Engineering an antibody Fv against a Sulfolobaceae dehydrogenase

The target was a dehydrogenase from Sulfolobaceae, or possibly one domain of it.

Target sequence: MSSNLDPVQIAKMPFTERNDAIMHAFNLLLNLDDKSKLEAFKGLLTALGTKAKDEEYINWCDSTLRVLSMYPDDVIKAVLSLRMKAVSELPKELQEKDQKMVTQVLNGLDPSIKEKILKEMKS

Starting Fv, numbered sequentially along each chain: VH: QVQLQQSGPRLVRPSQTLSLTCAISGDSVTSIPSEWSWIRQSPSRGLEWLGRTYFRYVWFNDYAVSVKSRITVNPDTSRNQFTLQLNSVTPEDTALYYCARVSVIFAENIIRYFDYWGQGTLVTVSS VL: QSALTQPASVSGSPGQSITISCTGTSSNIGANNNVNWYQQHPDKAPKVLLYEVSKRPSGVSSRFSGSKSGNTASLTISGLQAEDQADYHCSSFVGGKEWVFGGGTKLTVL

A model of the two together, with the target as the first chain:
């Protein structure tokens, strides 16, 4: 189930198709236990960091944050915490790339979505 | 090896601003999930946390209620340091000031503790 | 007015066990597992002894142990040694945003 997700292929899709694919993938991902979610995040971020163009990485992050913002606050917080854990377990170069890409996404994100996400990033 | 090196004046007059700097080596002020704090110590109040700054793709701050109207903690990414500014000081602000890193570990619960401390700066507020 | 209450001083003889208490509320101790202990020798910065109530970082002797019951956390030092003479501070991280400390305990080894 989790091995079917190809984030680089999804990141290349047009906006509406990409968001739909990510919404479906998110519903599947959230049914996994935390260990499986962590490994899925690490695999996705590694694929994006090593195989995607910067624009594709940014598009993936933009769409995942938009989809995530539709969930209850506690789900947003849990997903963001687990994503940060996954990033912390990646090689340093991939951590630095993720920081650059996600910062750029947040700067351009719709203000209402950004507010919801930032609220739950505050620890 | 992470090291925190403090600098700043040791004597400040009442009503002025206390400014201290904490330079970081062996880690980055933008490191996720690390957090960066100022703590002071006096005989009458013991250890007292003042505030923190931390990077989670944007910068966040939290300040102790007792000082929140007077305090600013700022990162300086180009110099890999963070600063304390405490405005309108009084003799009650006389203390030994420390900067410290918080280690954050994502486990079943989020674990936090101060794992590296600066050397301390004794700041006297006196006319 | 410290948020966490510790005894001002405790004393013991070499080889004895001693316990230092840290009492707070449900929110900062009782229902909160972000409870830490720090050791501070004269003219030195504090050093973490225990985190998450009872866990030891690498390099901290197993003579230091921690527990929590109700709204009181406890640091126990077994086999007391002269080098244990120091100040001891408890802390907790409250509400996802702020740190609180106890008033500190001076341990004297007689």
């Amino acid at each position: 189930m989790s091995s079917n997700l190809d984030p680089v292929q999804i990141a290349k899709m047009p906006f509406t198709e990409r968001n739909d694919a990510i919404m479906h993938a998110f519903n599947l991902l959230l049914n996994l236990d935390d260990k499986s979610k962590l490994e899925a995040f690490k695999g996705l971020l590694t694929a994006l960091g090593t195989k995607a163009k910067d624009e594709e990485y940014i598009n993936w992050c933009d769409s995942t944050l938009r989809v995530l913002s539709m969930y209850p606050d506690d789900v947003i917080k849990a997903v963001l915490s687990l994503r940060m854990k996954a990033v912390s377990e990646l090689p340093k170069e991939l951590q630095e790339k993720d920081q650059k890409m996600v910062t750029q996404v947040l700067n351009g994100l719709d203000p209402s979505i950004k507010e919801k996400i930032l609220k739950e990033m505050k620890s | 090896q992470v090291q925190l090196q403090q600098s700043g004046p040791r004597l400040v007059r009442p009503s002025q601003t206390l400014s201290l700097t904490c330079a970081i080596s062996g880690d980055s002020v933008t490191s996720i999930p690390s957090e960066w704090s100022w703590i002071r110590q006096s005989p009458s109040r013991g250890l007292e946390w003042l505030g923190r700054t931390y990077f989670r793709y944007v910068w966040f701050n939290d300040y102790a209620v007792s000082v929140k109207s007077r305090i600013t903690v700022n990162p300086d990414t180009s110099r890999n340091q963070f600063t304390l500014q405490l405005n309108s000081v009084t003799p009650e602000d006389t203390a030994l000031y420390y900067c410290a890193r918080v280690s954050v570990i994502f486990a079943e619960n989020i674990i936090r503790y101060f794992d590296y401390w600066g050397q301390g700066t004794l700041v006297t507020v006196s006319s | 007015q410290s948020a966490l209450t510790q005894p001002a001083s405790v004393s013991g003889s070499p080889g004895q066990s001693i316990t230092i208490s840290c009492t707070g509320t449900s929110s900062n101790i009782g229902a909160n597992n972000n409870v830490n202990w720090y050791q501070q020798h004269p003219d030195k910065a504090p050093k973490v002894l225990l985190y998450e109530v009872s866990k030891r970082p690498s390099g901290v002797s197993s003579r230091f142990s921690g527990s929590k019951s109700g709204n009181t956390a406890s640091l126990t030092i077994s086999g007391l040694q002269a080098e244990d003479q120091a100040d001891y501070h408890c802390s907790s991280f409250v509400g996802g945003k702020e740190w609180v400390f106890g008033g500190g305990t001076k341990l004297t080894v007689l």

Every structure and binding outcome described here was computed, and none was measured.

Variant 1. The swaps were VH Ile32 to Asp and VH Tyr57 to Val. Ile32 had rested against target Gln99. Tyr57, in CDR-H2, had lain among target Asp98, Gln99, Val102 and Met121, hydrogen bonding to Asp98 and, through its backbone, to target Thr103. The calculation strongly disfavored the variant. No reliable binding position emerged, probably because valine could not fill the space of the tyrosine ring, although Asp32 may have contributed.

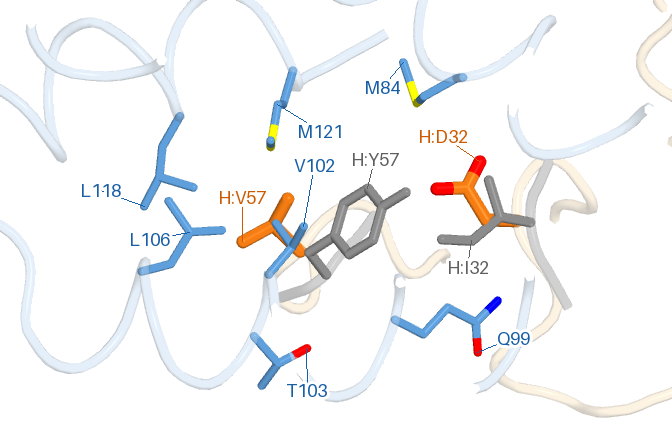
VH Tyr57 to Val and Ile32 to Asp, laid onto the earlier pose, with old side chains gray, new ones orange, and target residues including Gln99, Val102 and Met121 blue. The close-ups each come from a single predicted structure, whose polar contacts are dashed; some don't hold up in repeat predictions, and the text doesn't count them.

Variant 2. Three swaps fell in CDR-H2: VH Arg52 to Ser, Tyr57 to Phe and Phe60 to Arg. Arg52 had grazed target Ser123, Tyr57 had bonded to target Asp98, and Phe60 had covered target Met121 and Lys122. The result was a far poorer predicted binder. It could not be placed with confidence. Either losing the tyrosine hydroxyl or bringing a positive charge near Lys122 might explain this.

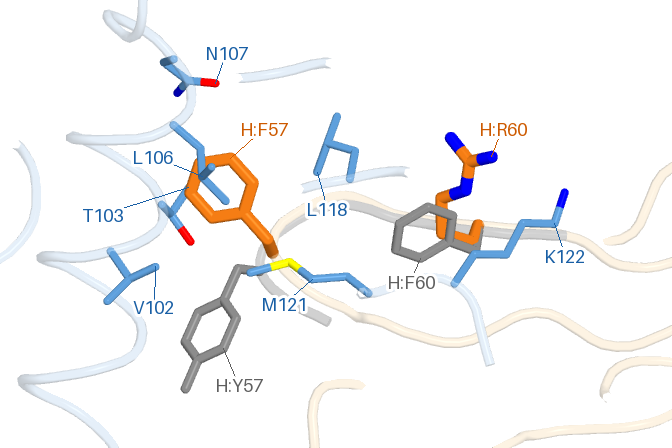
VH Tyr57 to Phe and Phe60 to Arg, laid onto the earlier pose near target Val102, Leu118, Met121 and Lys122.

Variant 3. In CDR-H1, VH Ile32 to Glu and Glu35 to Asn replaced a residue touching target Gln99 and one hydrogen bonded to target Ser123. The pair was predicted to be harmless but brought no gain, so the starting Fv remained the working design. Glu32 added a hydrogen bond to Gln99, while Asn35 only brushed Ser123. Gains and losses may have cancelled.

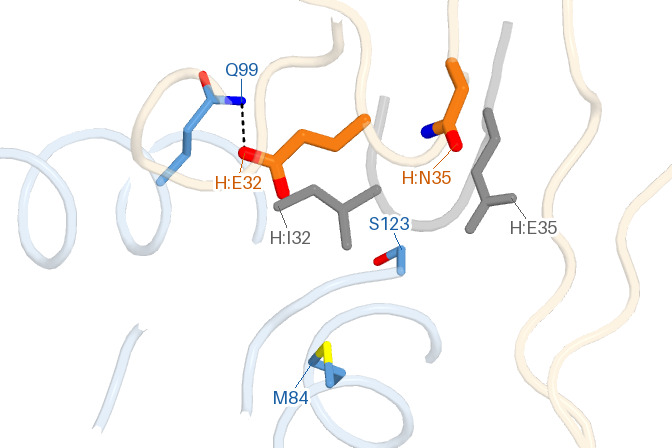
VH Ile32 to Glu and Glu35 to Asn, with target Met84, Gln99 and Ser123.

Variant 4. CDR-H3 received VH Val102 to Ala and Arg112 to Glu. The valine had made no lasting contact, and the arginine had hydrogen bonded to target Ser123. This variant was expected to be a stronger binder and became the working design. Ala102 also lacked steady contact, and Glu112 scarcely reached Ser123, although VH Tyr54 now pressed against that residue. The contacts did not readily explain the gain.

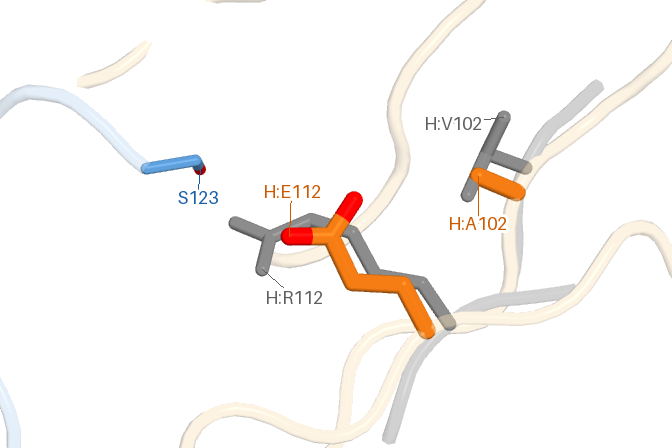
VH Arg112 to Glu and Val102 to Ala, with target Ser123.

Variant 5. Each heavy-chain CDR took a swap: VH Pro33 to His, Arg56 to Leu and Phe106 to Tyr. Pro33 had had no steady partner, Arg56 had bonded to target Ser123, and Phe106 had lain on target Ser81, Met84 and Lys85. The calculation favored the set, and all three were carried forward. His33 met target Ser88 and hydrogen bonded to target Gln95, Leu56 settled against target Met84 and Met121, and Tyr106 covered Met84, Lys85 and Ser88. A new polar contact and a nonpolar partner for the methionines plausibly helped, but no single swap could be credited.

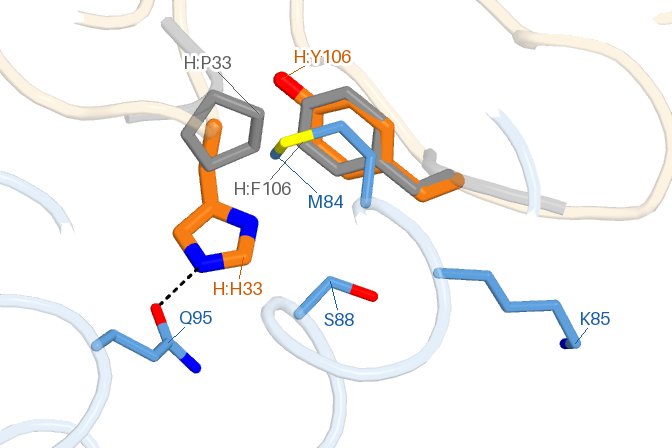
VH Phe106 to Tyr and Pro33 to His, with the old binder laid onto the new pose beside target Met84, Lys85, Ser88 and Gln95.

Variant 6. VH Leu56 to Tyr was paired with VH Tyr106 to Gly. Both old residues had touched target Met84, the leucine also reaching target Met121 and the tyrosine target Lys85 and Ser88. A much weaker binder was expected. The model found no dependable complex. Glycine removed a broad packing surface, and tyrosine may have been too bulky at position 56.

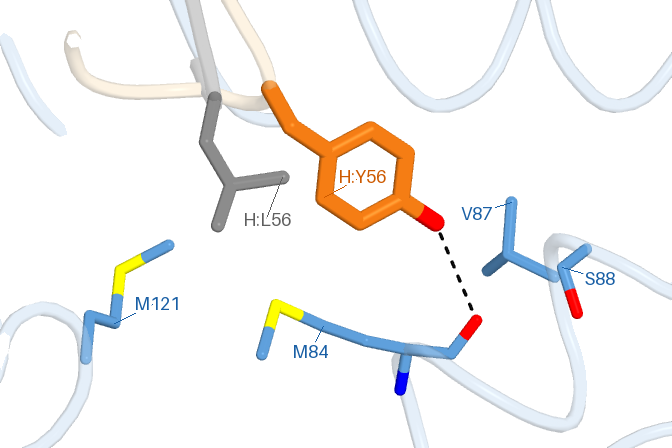
VH Leu56 to Tyr, with target Met84, Val87, Ser88 and Met121.

Variant 7. The swaps were VH Tyr54 to His, Phe60 to Tyr and Tyr106 to His. Tyr54 had grazed target Lys122, Phe60 had leaned on target Met121, and Tyr106 had spanned target Met84, Lys85 and Ser88. Together they were predicted to be very harmful. The binding position became uncertain, perhaps because the smaller, more polar histidine rings packed less well than the tyrosines they replaced.

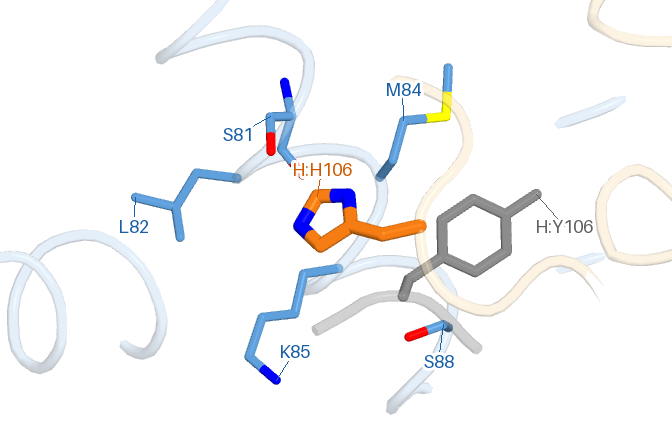
VH Tyr106 to His, with target Ser81, Met84, Lys85 and Ser88.

Variant 8. This variant combined VH Val58 to Leu, Phe60 to Tyr and Ala107 to Thr. Val58 had touched target Leu106 and Leu118, Phe60 had touched target Met121, and Ala107 had just reached target Lys85. Predicted binding was essentially unchanged, and the swaps were not kept. Leu58 retained the leucine contacts, Tyr60 brushed Leu118 and Met121, and Thr107 brushed target Ser81. The tolerance of Tyr60 here suggested that the histidine swaps lay behind the loss in variant 7.

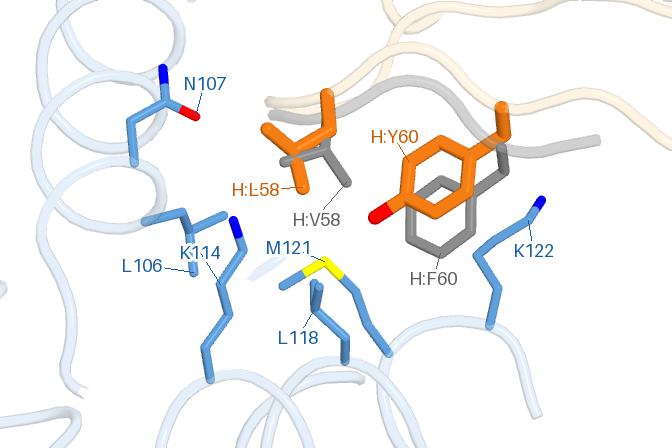
VH Val58 to Leu and Phe60 to Tyr, with target Leu106, Leu118, Met121 and Lys122.

Variant 9. VH Tyr57 to Glu came with VH Tyr106 to Phe. Tyr57 had by now hydrogen bonded to target Arg83 and Asp98 while nestling against target Met84, Val102, Leu106 and Met121. Tyr106 had lain along the target helix bearing Lys85. The pair was heavily disfavored by the calculation. No convincing complex formed, possibly because glutamate put a negative charge among nonpolar side chains and close to Asp98.

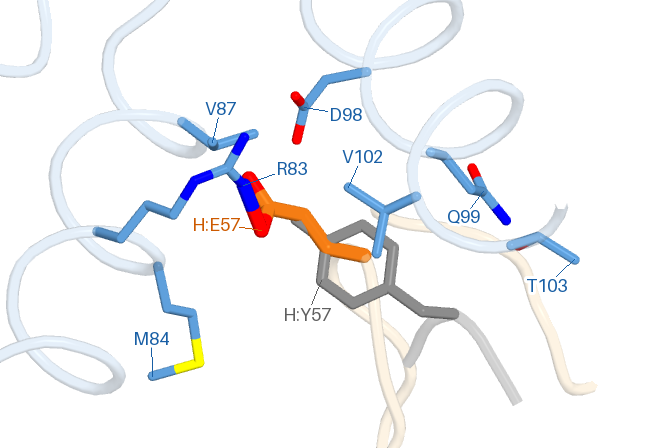
VH Tyr57 to Glu, with target Arg83, Met84, Asp98 and Val102.

Variant 10. VH Tyr57 to Leu replaced the same extensively engaged ring, and VH Glu108 to Gln changed a residue that had skimmed target Ser81. This was a much poorer predicted binder. Its placement was unreliable, suggesting that nonpolar character alone could not stand in for tyrosine's reach and hydrogen bonding, although the effect of Gln108 was not separated.

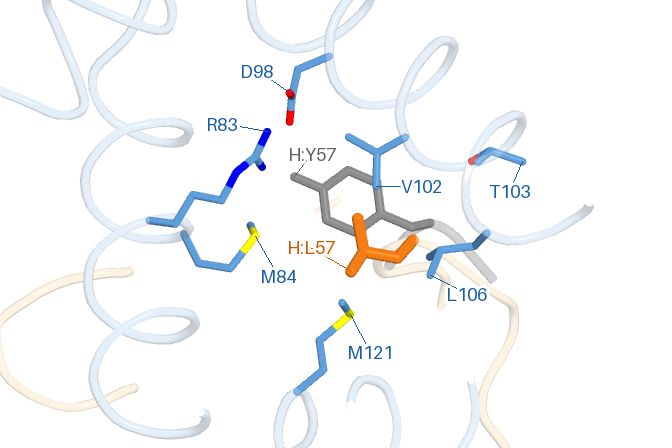
VH Tyr57 to Leu, laid onto the earlier pose among target Arg83, Met84, Asp98, Val102 and Met121.

Variant 11. The swaps were VH Leu56 to Arg and Val58 to Leu. Leu56 had contacted target Met84 and Met121, and Val58 target Leu106 and Leu118. The variant was expected to bind far more weakly. It adopted no trustworthy orientation. Since Leu58 had been tolerated in variant 8, the charged arginine beside the methionines was the likelier cause. Yet the starting Fv had accommodated Arg56, so its cost probably depended on the surrounding swaps.

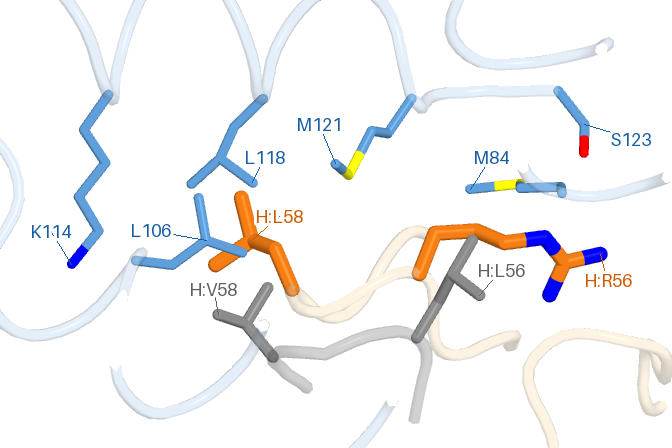
VH Leu56 to Arg and Val58 to Leu, with target Met84, Leu106, Leu118 and Met121.

Variant 12. VH His33 to Gly, Tyr106 to Phe and Ile110 to Thr were made together. His33 had engaged target Ser88 and Gln95, Tyr106 target Met84, Lys85 and Ser88, and Ile110 target Ser123. The calculation strongly disfavored the combination. Phe106 kept the same partners, but neither Gly33 nor Thr110 held a steady contact. Those losses offered a likely reason, though the missing hydroxyl at position 106 may also have mattered.

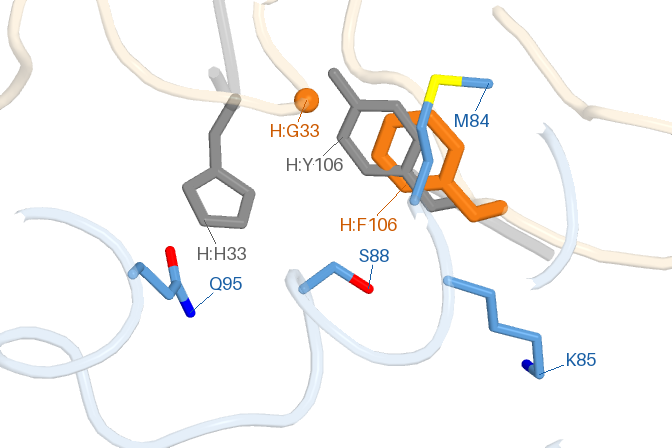
VH Tyr106 to Phe and His33 to Gly, with target Met84, Lys85, Ser88 and Gln95.

Variant 13. The swaps were VH Glu35 to Arg and Ala107 to Asp. Glu35 no longer had a steady partner in the working design, and Ala107 had only grazed target Lys85. The pair was predicted to be helpful and joined the working design. Asp107 formed a salt bridge with Lys85, and the backbone of VH Asn61 gained a hydrogen bond to target Lys122. Charge pairing was a plausible source of the gain, but Arg35, despite making no steady contact, may have acted indirectly.

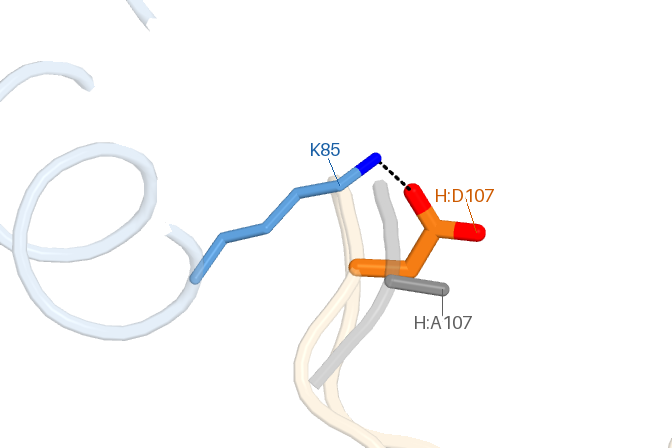
VH Ala107 to Asp, with target Lys85.

Variant 14. VH Arg35 to Glu was combined with VH Tyr106 to Phe. The arginine had lacked a lasting contact, while the tyrosine had covered target Met84, Lys85 and Ser88. The variant was a poorer predicted binder and was set aside. Phe106 preserved those contacts, and Glu35 formed a salt bridge with target Lys122, but VH Asn61 and Asp62 lost their bonds to that lysine and VH Ile32 left target Gln99. Glu35 may have drawn Lys122 away from its partners, or the lost hydroxyl may have carried a cost.

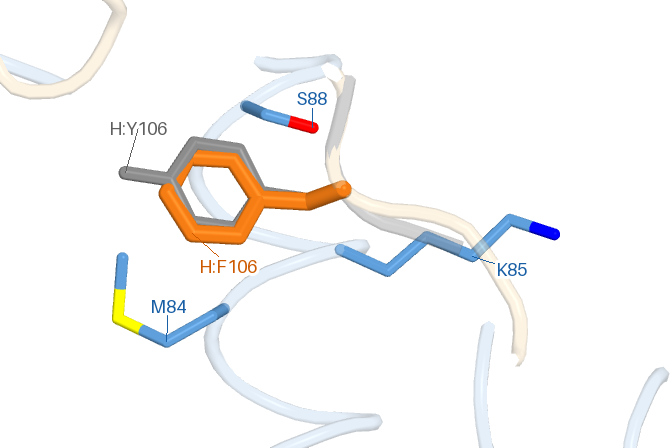
VH Tyr106 to Phe, with target Met84, Lys85 and Ser88.

The best design overall was variant 13: VH: QVQLQQSGPRLVRPSQTLSLTCAISGDSVTSIHSRWSWIRQSPSRGLEWLGRTYFLYVWFNDYAVSVKSRITVNPDTSRNQFTLQLNSVTPEDTALYYCARASVIYDENIIEYFDYWGQGTLVTVSS VL: QSALTQPASVSGSPGQSITISCTGTSSNIGANNNVNWYQQHPDKAPKVLLYEVSKRPSGVSSRFSGSKSGNTASLTISGLQAEDQADYHCSSFVGGKEWVFGGGTKLTVL

It carried VH His33, Arg35, Leu56, Ala102, Tyr106, Asp107 and Glu112, with VL unchanged. It was a far better predicted binder than the starting Fv, and its interface was modelled with confidence.

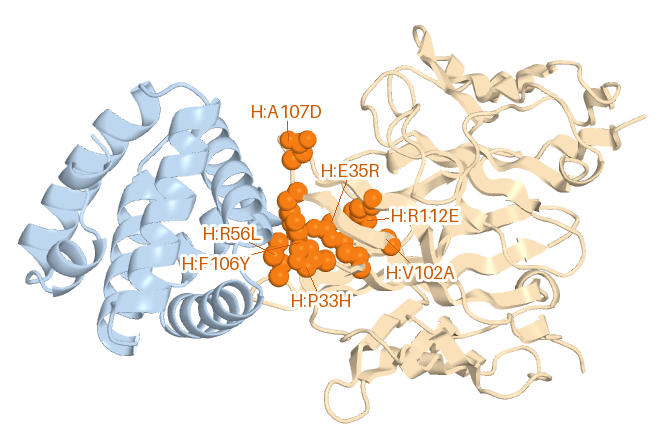
The final complex, with the target pale blue, the binder pale orange, and side chains that differ from the start as orange spheres.

The predictions favored a binder that met the target's helices mainly through CDR-H2. At the center was VH Tyr57, whose ring lay against target Met84, Val102, Leu106 and Met121 while it hydrogen bonded to target Arg83 and Asp98. Around it, aliphatic side chains at VH 56 and 58 and an aromatic one at VH 60 suited the target's methionines and leucines. VH His33 supplied a polar ring for target Ser88 and Gln95, and VH Tyr106 a broad surface for target Met84, Lys85 and Ser88. Acidic residues at VH 107 and framework position 62 paired with target Lys85 and Lys122, respectively.

The calculation disfavored every variant that replaced VH Tyr57 or, once they were present, His33, Leu56 or Tyr106. It also disfavored the variant that returned a potentially competing acid to VH 35. Because swaps always came in groups, these preferences remained inferences, best supported for keeping tyrosine at VH 57 and 106.